Antibody substitutions against a bacterial PepSY domain

The binder, an antibody Fv, covered a highly charged surface of a bacterial PepSY domain-containing protein, made up of helical segments, the strands beside them and their connecting loops. All structures and binding effects described here were computed, and none was measured.

The target sequence: MKHLLLIGALLLSFSSFAGPGGGHSHGHGHSHSKKSISKEKTSEIGRYHVERLIKAGKIDASWKSSTLDKSEKKKFGKKTEWVVTFDNEKGVKGKKLYIFLKLSGEFVAANFTGK

The starting antibody: VH: DVHLQESGPGLVKPSQSLSLTCYVTGYSMFLIAYSTWIRQFPGNKLEWMGYIYFLGDTYYNPSLKNRISITRDTSKNQFFLKLNSVTAEDTASYYCAAKLKFKGKPRLYWGQGTTLTVSS VL: QIVLTQSPAIMSASPGEKVTLTCSASSTIKYNSLYWYQQKPGSSPKLWIYSTSNLASGVPARFSGSGSGTSYSLTISSLEAEDGASYFCHQDSSDFWTFGGGTKLEIK

Folding the sequences together gives this model.
Amino acid sequence: MKHLLLIGALLLSFSSFAGPGGGHSHGHGHSHSKKSISKEKTSEIGRYHVERLIKAGKIDASWKSSTLDKSEKKKFGKKTEWVVTFDNEKGVKGKKLYIFLKLSGEFVAANFTGK
Amino acid sequence: DVHLQESGPGLVKPSQSLSLTCYVTGYSMFLIAYSTWIRQFPGNKLEWMGYIYFLGDTYYNPSLKNRISITRDTSKNQFFLKLNSVTAEDTASYYCAAKLKFKGKPRLYWGQGTTLTVSS
Amino acid sequence: QIVLTQSPAIMSASPGEKVTLTCSASSTIKYNSLYWYQQKPGSSPKLWIYSTSNLASGVPARFSGSGSGTSYSLTISSLEAEDGASYFCHQDSSDFWTFGGGTKLEIK
Repeated sequence: MKHLLLIGALLLSFSSFAGPGGGHSHGHGHSHSKKSISKEKTSEIGRYHVERLIKAGKIDASWKSSTLDKSEKKKFGKKTEWVVTFDNEKGVKGKKLYIFLKLSGEFVAANFTGK
Repeated sequence: DVHLQESGPGLVKPSQSLSLTCYVTGYSMFLIAYSTWIRQFPGNKLEWMGYIYFLGDTYYNPSLKNRISITRDTSKNQFFLKLNSVTAEDTASYYCAAKLKFKGKPRLYWGQGTTLTVSS
Repeated sequence: QIVLTQSPAIMSASPGEKVTLTCSASSTIKYNSLYWYQQKPGSSPKLWIYSTSNLASGVPARFSGSGSGTSYSLTISSLEAEDGASYFCHQDSSDFWTFGGGTKLEIK
């Protein structure tokens, strides 16, 4: 809902992005951590979604020439997400595209507002 | 600061292959949208040769498509031009260029260029 | 491939004159994907105007760009001596890029 404006959520299966370890026996060791994917990996995933959205007709072909602005973690309520931002000097509906990913790298949403 | 520098032999004999390296510093090549080669002939005309896109696919000037190869090695922060079967008409200054955003400026960033002469 | 034609190849003008350089495309340029580069001898081309009409950082306000479809121009409202250079138009509206042949602007 907070990311609803431009593009419907399309969940991509990223089984290779599951972090090592996981929650299991209670409270006794921190042998696992659910790792966020690396900042560099978010750029790869973000660019993949830019191309996917072009092919789906959701954004125009000028976005192929977009450049990475930044990748940063942001809180939305109780959840933390990656926000990968692309700049397009040719953009008609907006010059920035925001790709929202779960910490695992799973696609959440894309929009032109960052909200 | 982002910097691109071309490197190559300077002189190549006809019928041989031209090979150039673009060294990228101050920016991760993994983040570059287009890694591009452009040449400038004697007489000042610019010609786009081709690029390798972020996802690895390549696009070449149709006039060169049977002779050109653009590749990259992201671990070395380098990309490469190979042009086969050169003739005197391939004598030019060769530029590498990269589409990226640095310090808020999204544009094509150019190297200094390197002159390559095809002569026996 | 979109052919970009710049004519004439050489243009002369005096300081203080208004100068207009033209770039004609063989088919419509999409997405305002028309750029201008300035090049002085011994240097690589420098981005001057992007997306038809936007001045690159550091470009003097006497420069402007305009156009649409197949017809584009770069205008210098009052020529300065340092404006003598070659000017190239460029398009990347498709997967296959092109440059114009350039106009060398000489200061009288």

Residues are numbered sequentially along each chain, without an antibody numbering scheme. At the outset, the heavy chain covered the target from E40 to D69 and reached D87 and E89, while the light chain gathered around target K64, E89 and K90. Each mutant was compared with the parent sequence, meaning the best design up to that point.

The first mutant combined heavy-chain Y27F with light-chain D95F. The tyrosine had grazed target L68, and the aspartate had formed a salt bridge with target K64. The pair was predicted to hurt binding greatly. No reliable pose emerged. Losing a charge partner for K64 may have mattered, but the two substitutions were not separated.

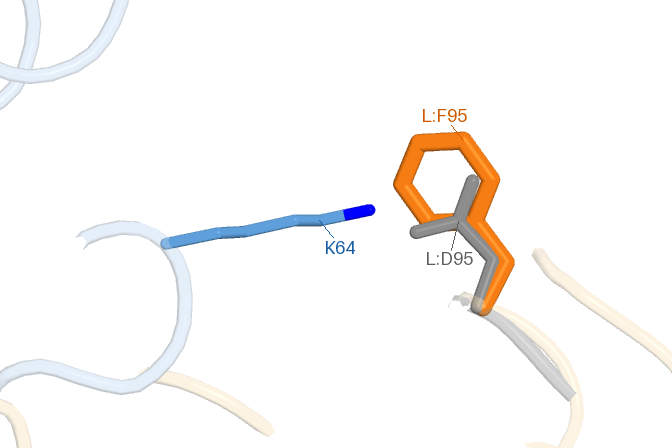
Light-chain D95F near target K64, overlaid on the earlier pose, with the old side chain gray, the new one orange and target residues blue. In every panel, a dashed line is a polar contact in that particular model; the text counts only contacts that most of the models share.

Heavy-chain Y34F and Y59L came next. Y34 had packed against target K64 and S65, and Y59 had hydrogen-bonded to K64. Binding was expected to be stronger than the parent's, and both were carried forward. F34 kept the S65 contact, while L59 made no steady contact. K64 lost its hydrogen bond from heavy-chain Y51 but gained a salt bridge with heavy-chain D57, possibly a favorable exchange.

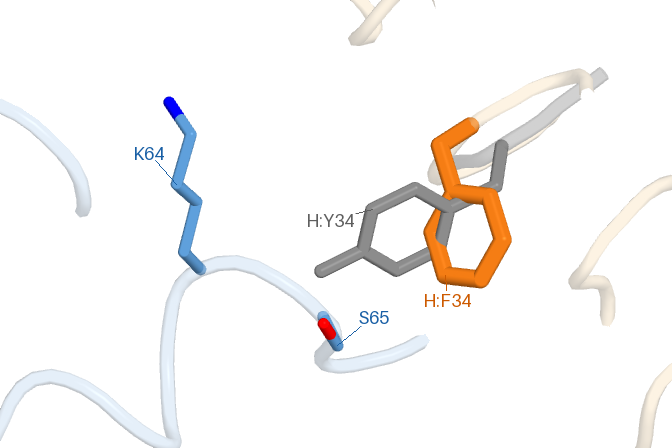
Heavy-chain Y34F with target K64 and S65.

Heavy-chain Y53E replaced a ring that packed against target K64. In the predictions, this mutant fell far below the parent sequence. The glutamate found no steady partner, and K64 traded its bridge with heavy-chain D57 for one with light-chain D95. A ring lying along the lysine's hydrocarbon stem probably offered something a nearby negative charge could not.

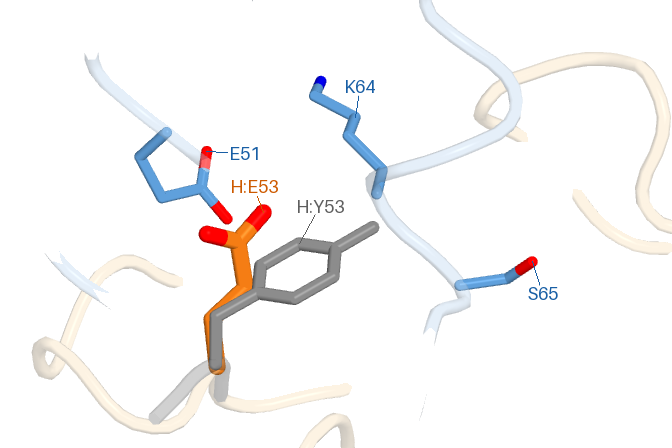
Heavy-chain Y53E with target E51, K64 and S65.

Heavy-chain A33Y was paired with heavy-chain P106L. The alanine had lightly touched target R47 and S65 through T67, and the proline had rested on T67. Together they were predicted to hurt binding. Both larger residues made contacts, including a hydrogen bond from Y33 to the target L68 backbone, but the pose shifted. Salt bridges from heavy-chain K99 to target E89 and heavy-chain K101 to target D69 disappeared, suggesting that the added bulk displaced useful pairings.

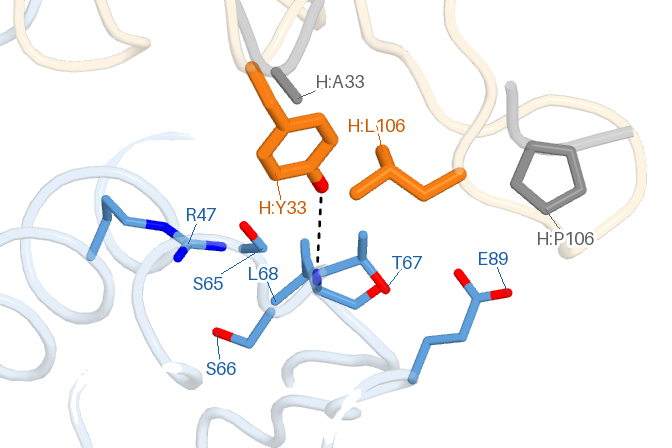
Heavy-chain A33Y and P106L with target R47, S65 to L68 and E89, the old binder overlaid on the new pose.

Light-chain D92G removed a side chain that formed a salt bridge with target K90. We would expect weaker binding from this mutant than from its parent. Glycine preserved the position's backbone hydrogen bond to K90, so the missing charge pair was the likely cost.

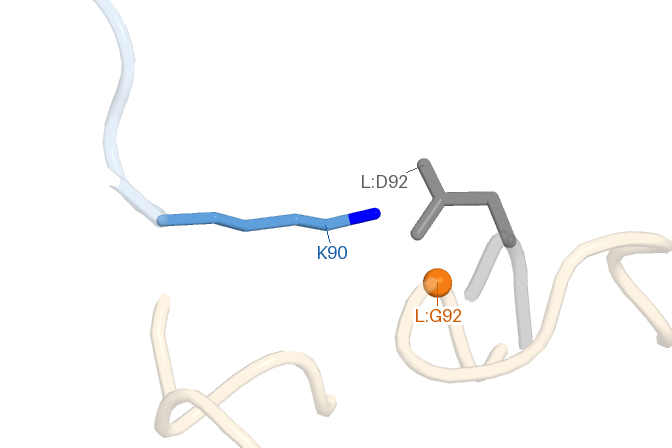
Light-chain D92G with target K90.

Light-chain S33D altered a serine that packed against the same lysine. Its modelled binding stood far below that of the parent sequence. The aspartate did form a salt bridge with target K90, but light-chain Y35 lost its hydrogen bond to target E89. Another carboxylate may have been unwelcome near E89, whatever it offered K90.

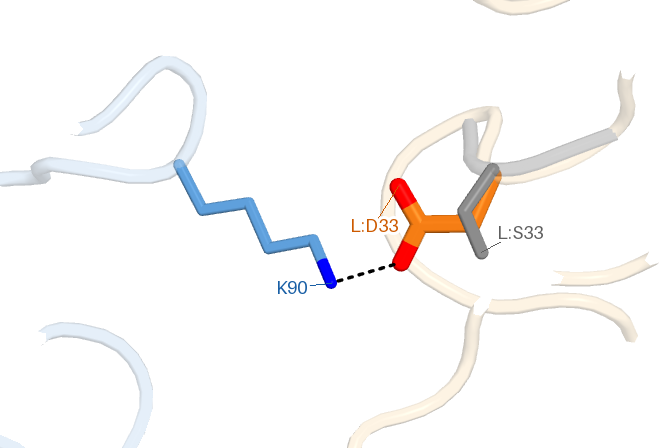
Light-chain S33D with target K90, the old binder overlaid on the new pose.

Heavy-chain F54A removed a ring lying against target E44 and R47. This substitution was predicted to help binding and entered the parent sequence. Alanine still touched R47, and heavy-chain L55 now packed there too. A large hydrophobic ring may have been a poor fit for this charged stretch of helix.

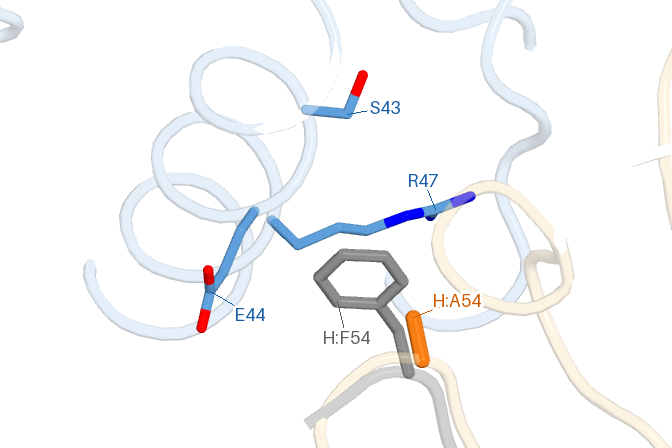
Heavy-chain F54A with target S43, E44 and R47.

Heavy-chain L55F and L100F were tested together. L55 had packed against target R47 and E51, whereas L100 had only brushed target T67. The expectation was weaker binding than the parent's. Both phenylalanines reproduced the old contacts, and heavy-chain A33 lost its packing on T67. The extra bulk apparently added nothing useful, though neither ring could be blamed individually.

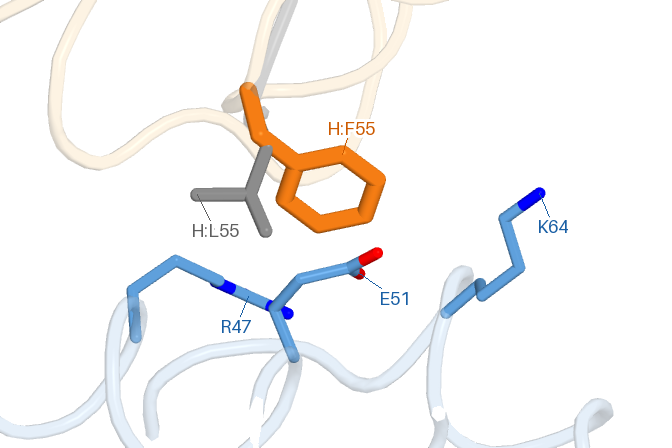
Heavy-chain L55F with target R47, E51 and K64, the old binder overlaid on the new pose.

Heavy-chain L100V shortened that same leucine at the fringe of target T67. In predicted binding, the mutant trailed the parent sequence by a wide margin. Valine still brushed T67, and the neighboring heavy-chain lysines even gained contacts, so the interface did not explain the result. Leucine might have supported the shape of its own loop.

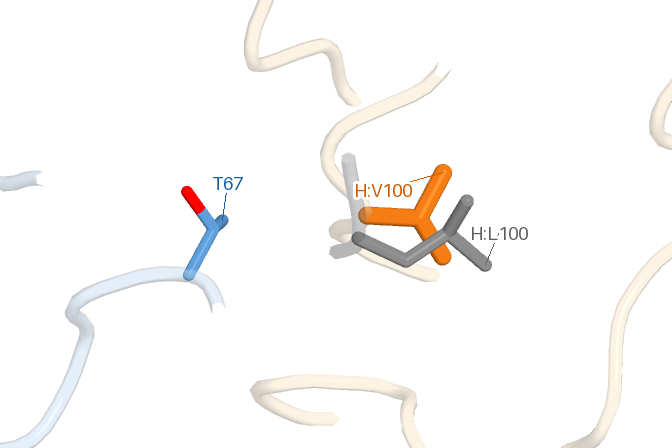
Heavy-chain L100V with target T67.

Heavy-chain P106L was then tried alone, again replacing the proline on target T67. It was computed to hurt binding. Leucine only skimmed T67 and target E89, although heavy-chain K99 gained a hydrogen bond to the target S65 backbone. Proline's compact ring probably fitted better and may have stiffened the loop.

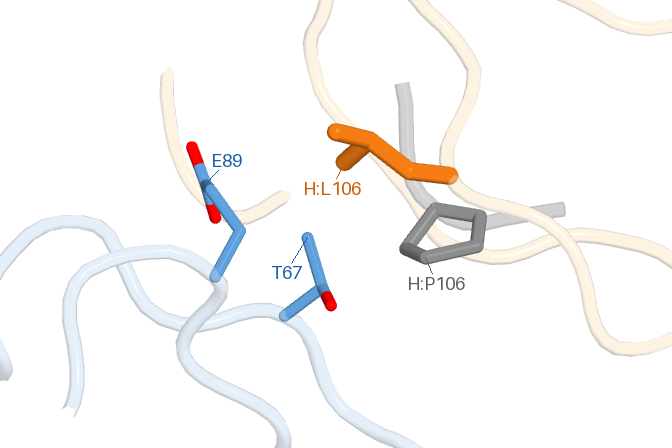
Heavy-chain P106L with target T67 and E89.

Heavy-chain Y53L was combined with light-chain F96P. The tyrosine had packed on target K64, and the phenylalanine had no steady target contact. We would expect this mutant to bind more weakly than the parent. P96 also stayed clear of the target, while L53 made only glancing contact with K64, which again switched from heavy-chain D57 to light-chain D95. This fitted a need for the ring at position 53, though the proline could have contributed.

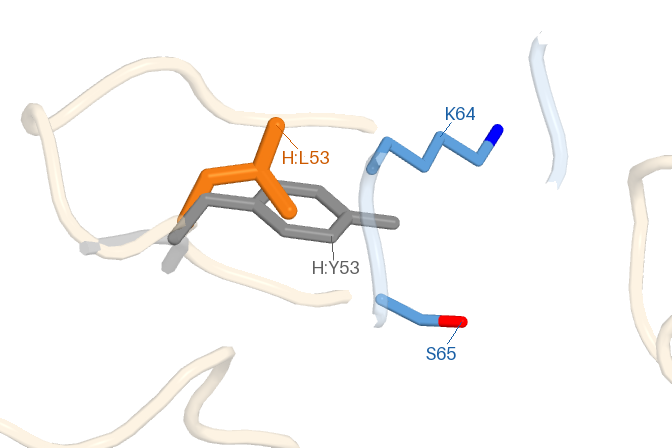
Heavy-chain Y53L with target K64 and S65.

Heavy-chain I32R changed a residue in light contact with target R47. The predictions placed it far behind the parent sequence. The complex could not be modelled with confidence. Repulsion between the arginines or disruption of the antibody loop were plausible causes, but there were no contacts to distinguish them.

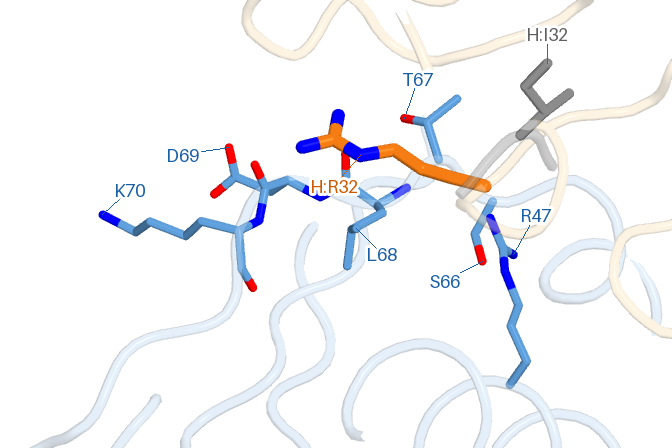
Heavy-chain I32R, overlaid on the earlier pose, with target R47 and S66 to K70.

Heavy-chain A33L enlarged the alanine, which by then packed on target T67. The change was predicted to hurt binding. Leucine lay against target S65 instead. Heavy-chain Y53 gained contacts, but heavy-chain L31, F34 and A54 lost their packing on target L68, S65 and R47, respectively. As with tyrosine, a larger residue here seemed to unsettle its surroundings.

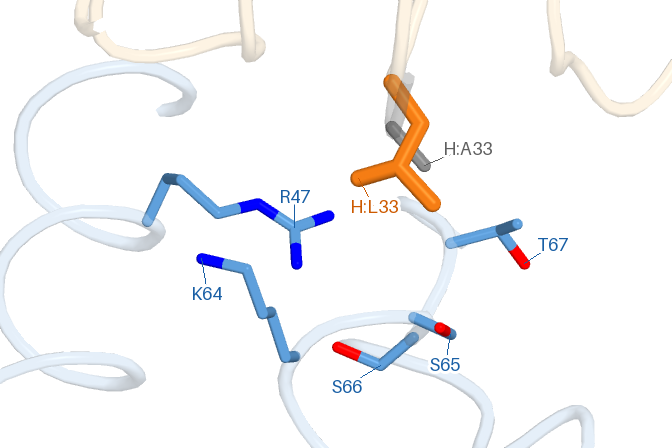
Heavy-chain A33L with target R47 and K64 to T67.

Heavy-chain Y53R and L100R placed arginines where tyrosine had packed on target K64 and leucine had grazed target T67. Expected binding was much weaker than the parent's. No dependable pose was found. Both positions had already proved sensitive, so either substitution could have been responsible.

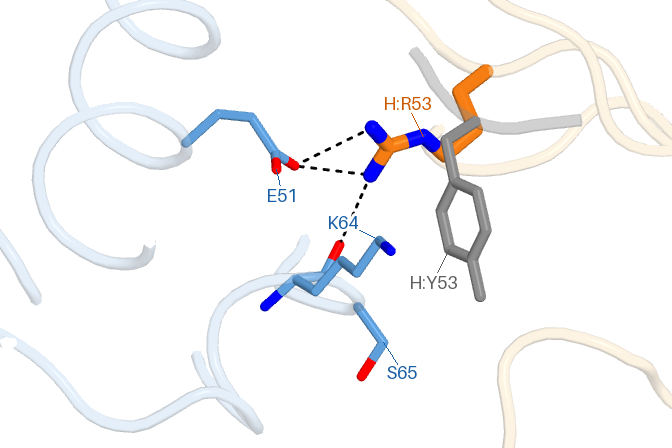
Heavy-chain Y53R with target E51, K64 and S65.

Heavy-chain A54Q accompanied light-chain W97Q. The alanine had packed on target R47, and the tryptophan had just reached target S65. This mutant outperformed the parent sequence in predicted binding, and both substitutions were kept. Q54 retained the R47 packing and hydrogen-bonded to target S43 and R47. Q97 had no steady contact, and light-chain D92 gained packing on target K90. A neutral polar side chain plausibly suited the helix, but its share of the gain was not isolated.

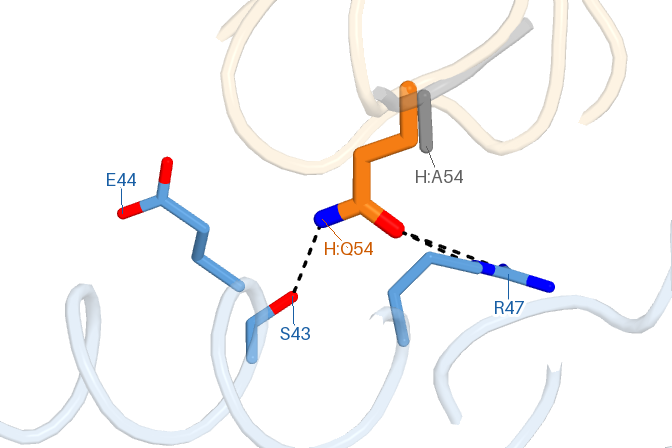
Heavy-chain A54Q with target S43, E44 and R47.

Heavy-chain Y53D and light-chain D92Q replaced the ring on target K64 and the salt-bridge partner of target K90. They were predicted to hurt binding severely. The antibody adopted a different pose, with D53 paired with target K39 and the Q92 backbone hydrogen-bonded to target S38. Removing two anchors at once probably destabilized the original arrangement.

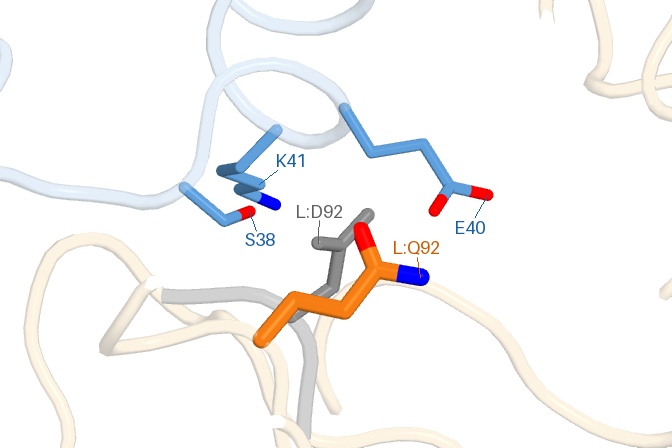
Light-chain D92Q with target S38, E40 and K41, the old binder overlaid on the new pose.

Heavy-chain L31I was joined with heavy-chain D57S. The leucine had packed on target E40 and L68, and the aspartate had bridged to target K64 while lying near target E51. We would expect weaker binding than from the parent sequence. Isoleucine kept only the L68 contact, and serine offered K64 a hydrogen bond. These losses apparently outweighed any relief of repulsion from E51 and a new backbone hydrogen bond between heavy-chain F30 and target S43.

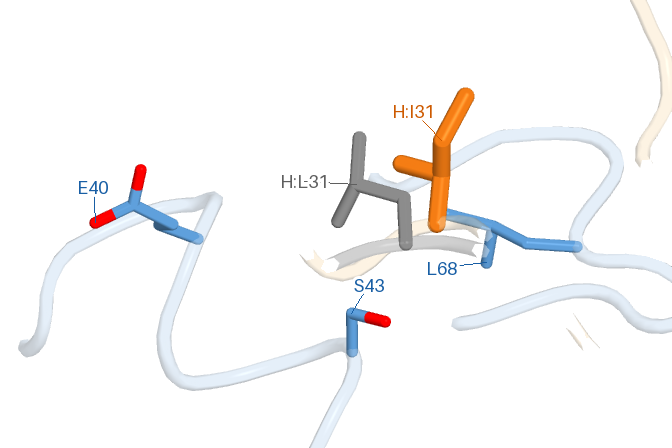
Heavy-chain L31I with target E40, S43 and L68.

The best design overall carried heavy-chain Y34F, Y59L and F54Q, the last reached by way of alanine, together with light-chain W97Q. Its interface was modelled confidently, and its predicted binding was far better than that of the starting antibody.

The final sequence: VH: DVHLQESGPGLVKPSQSLSLTCYVTGYSMFLIAFSTWIRQFPGNKLEWMGYIYQLGDTLYNPSLKNRISITRDTSKNQFFLKLNSVTAEDTASYYCAAKLKFKGKPRLYWGQGTTLTVSS VL: QIVLTQSPAIMSASPGEKVTLTCSASSTIKYNSLYWYQQKPGSSPKLWIYSTSNLASGVPARFSGSGSGTSYSLTISSLEAEDGASYFCHQDSSDFQTFGGGTKLEIK

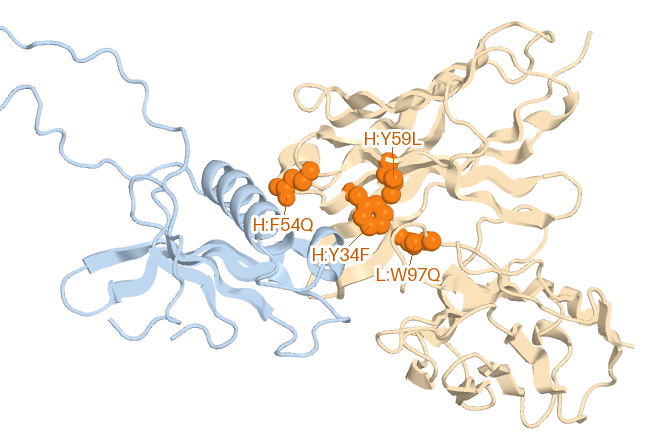
The final complex, with the target pale blue, the binder pale orange and side chains that differ from the start as orange spheres.

On this target, the predictions favored specific partners for two lysines. Target K64 was best served by tyrosine at heavy-chain 53 with aspartate at heavy-chain 57, and target K90 by aspartate at light-chain 92. Heavy-chain lysines 99 and 101 paired with target E89, D69 and D87, and light-chain Y31 and Y35 hydrogen-bonded to target D60 and E89, although none of these four was itself varied.

Near target S43 and R47, the predictions preferred alanine or glutamine to phenylalanine at heavy-chain 54. Along target S65 to L68, they favored keeping the close fit of heavy-chain L31, A33, F34 and P106, with leucine retained at heavy-chain 100. They argued against bulk at heavy-chain 33, arginine at heavy-chain 32, loss of the ring at heavy-chain 53 and an added acid at light-chain 33, where even a new salt bridge came with much weaker predicted binding.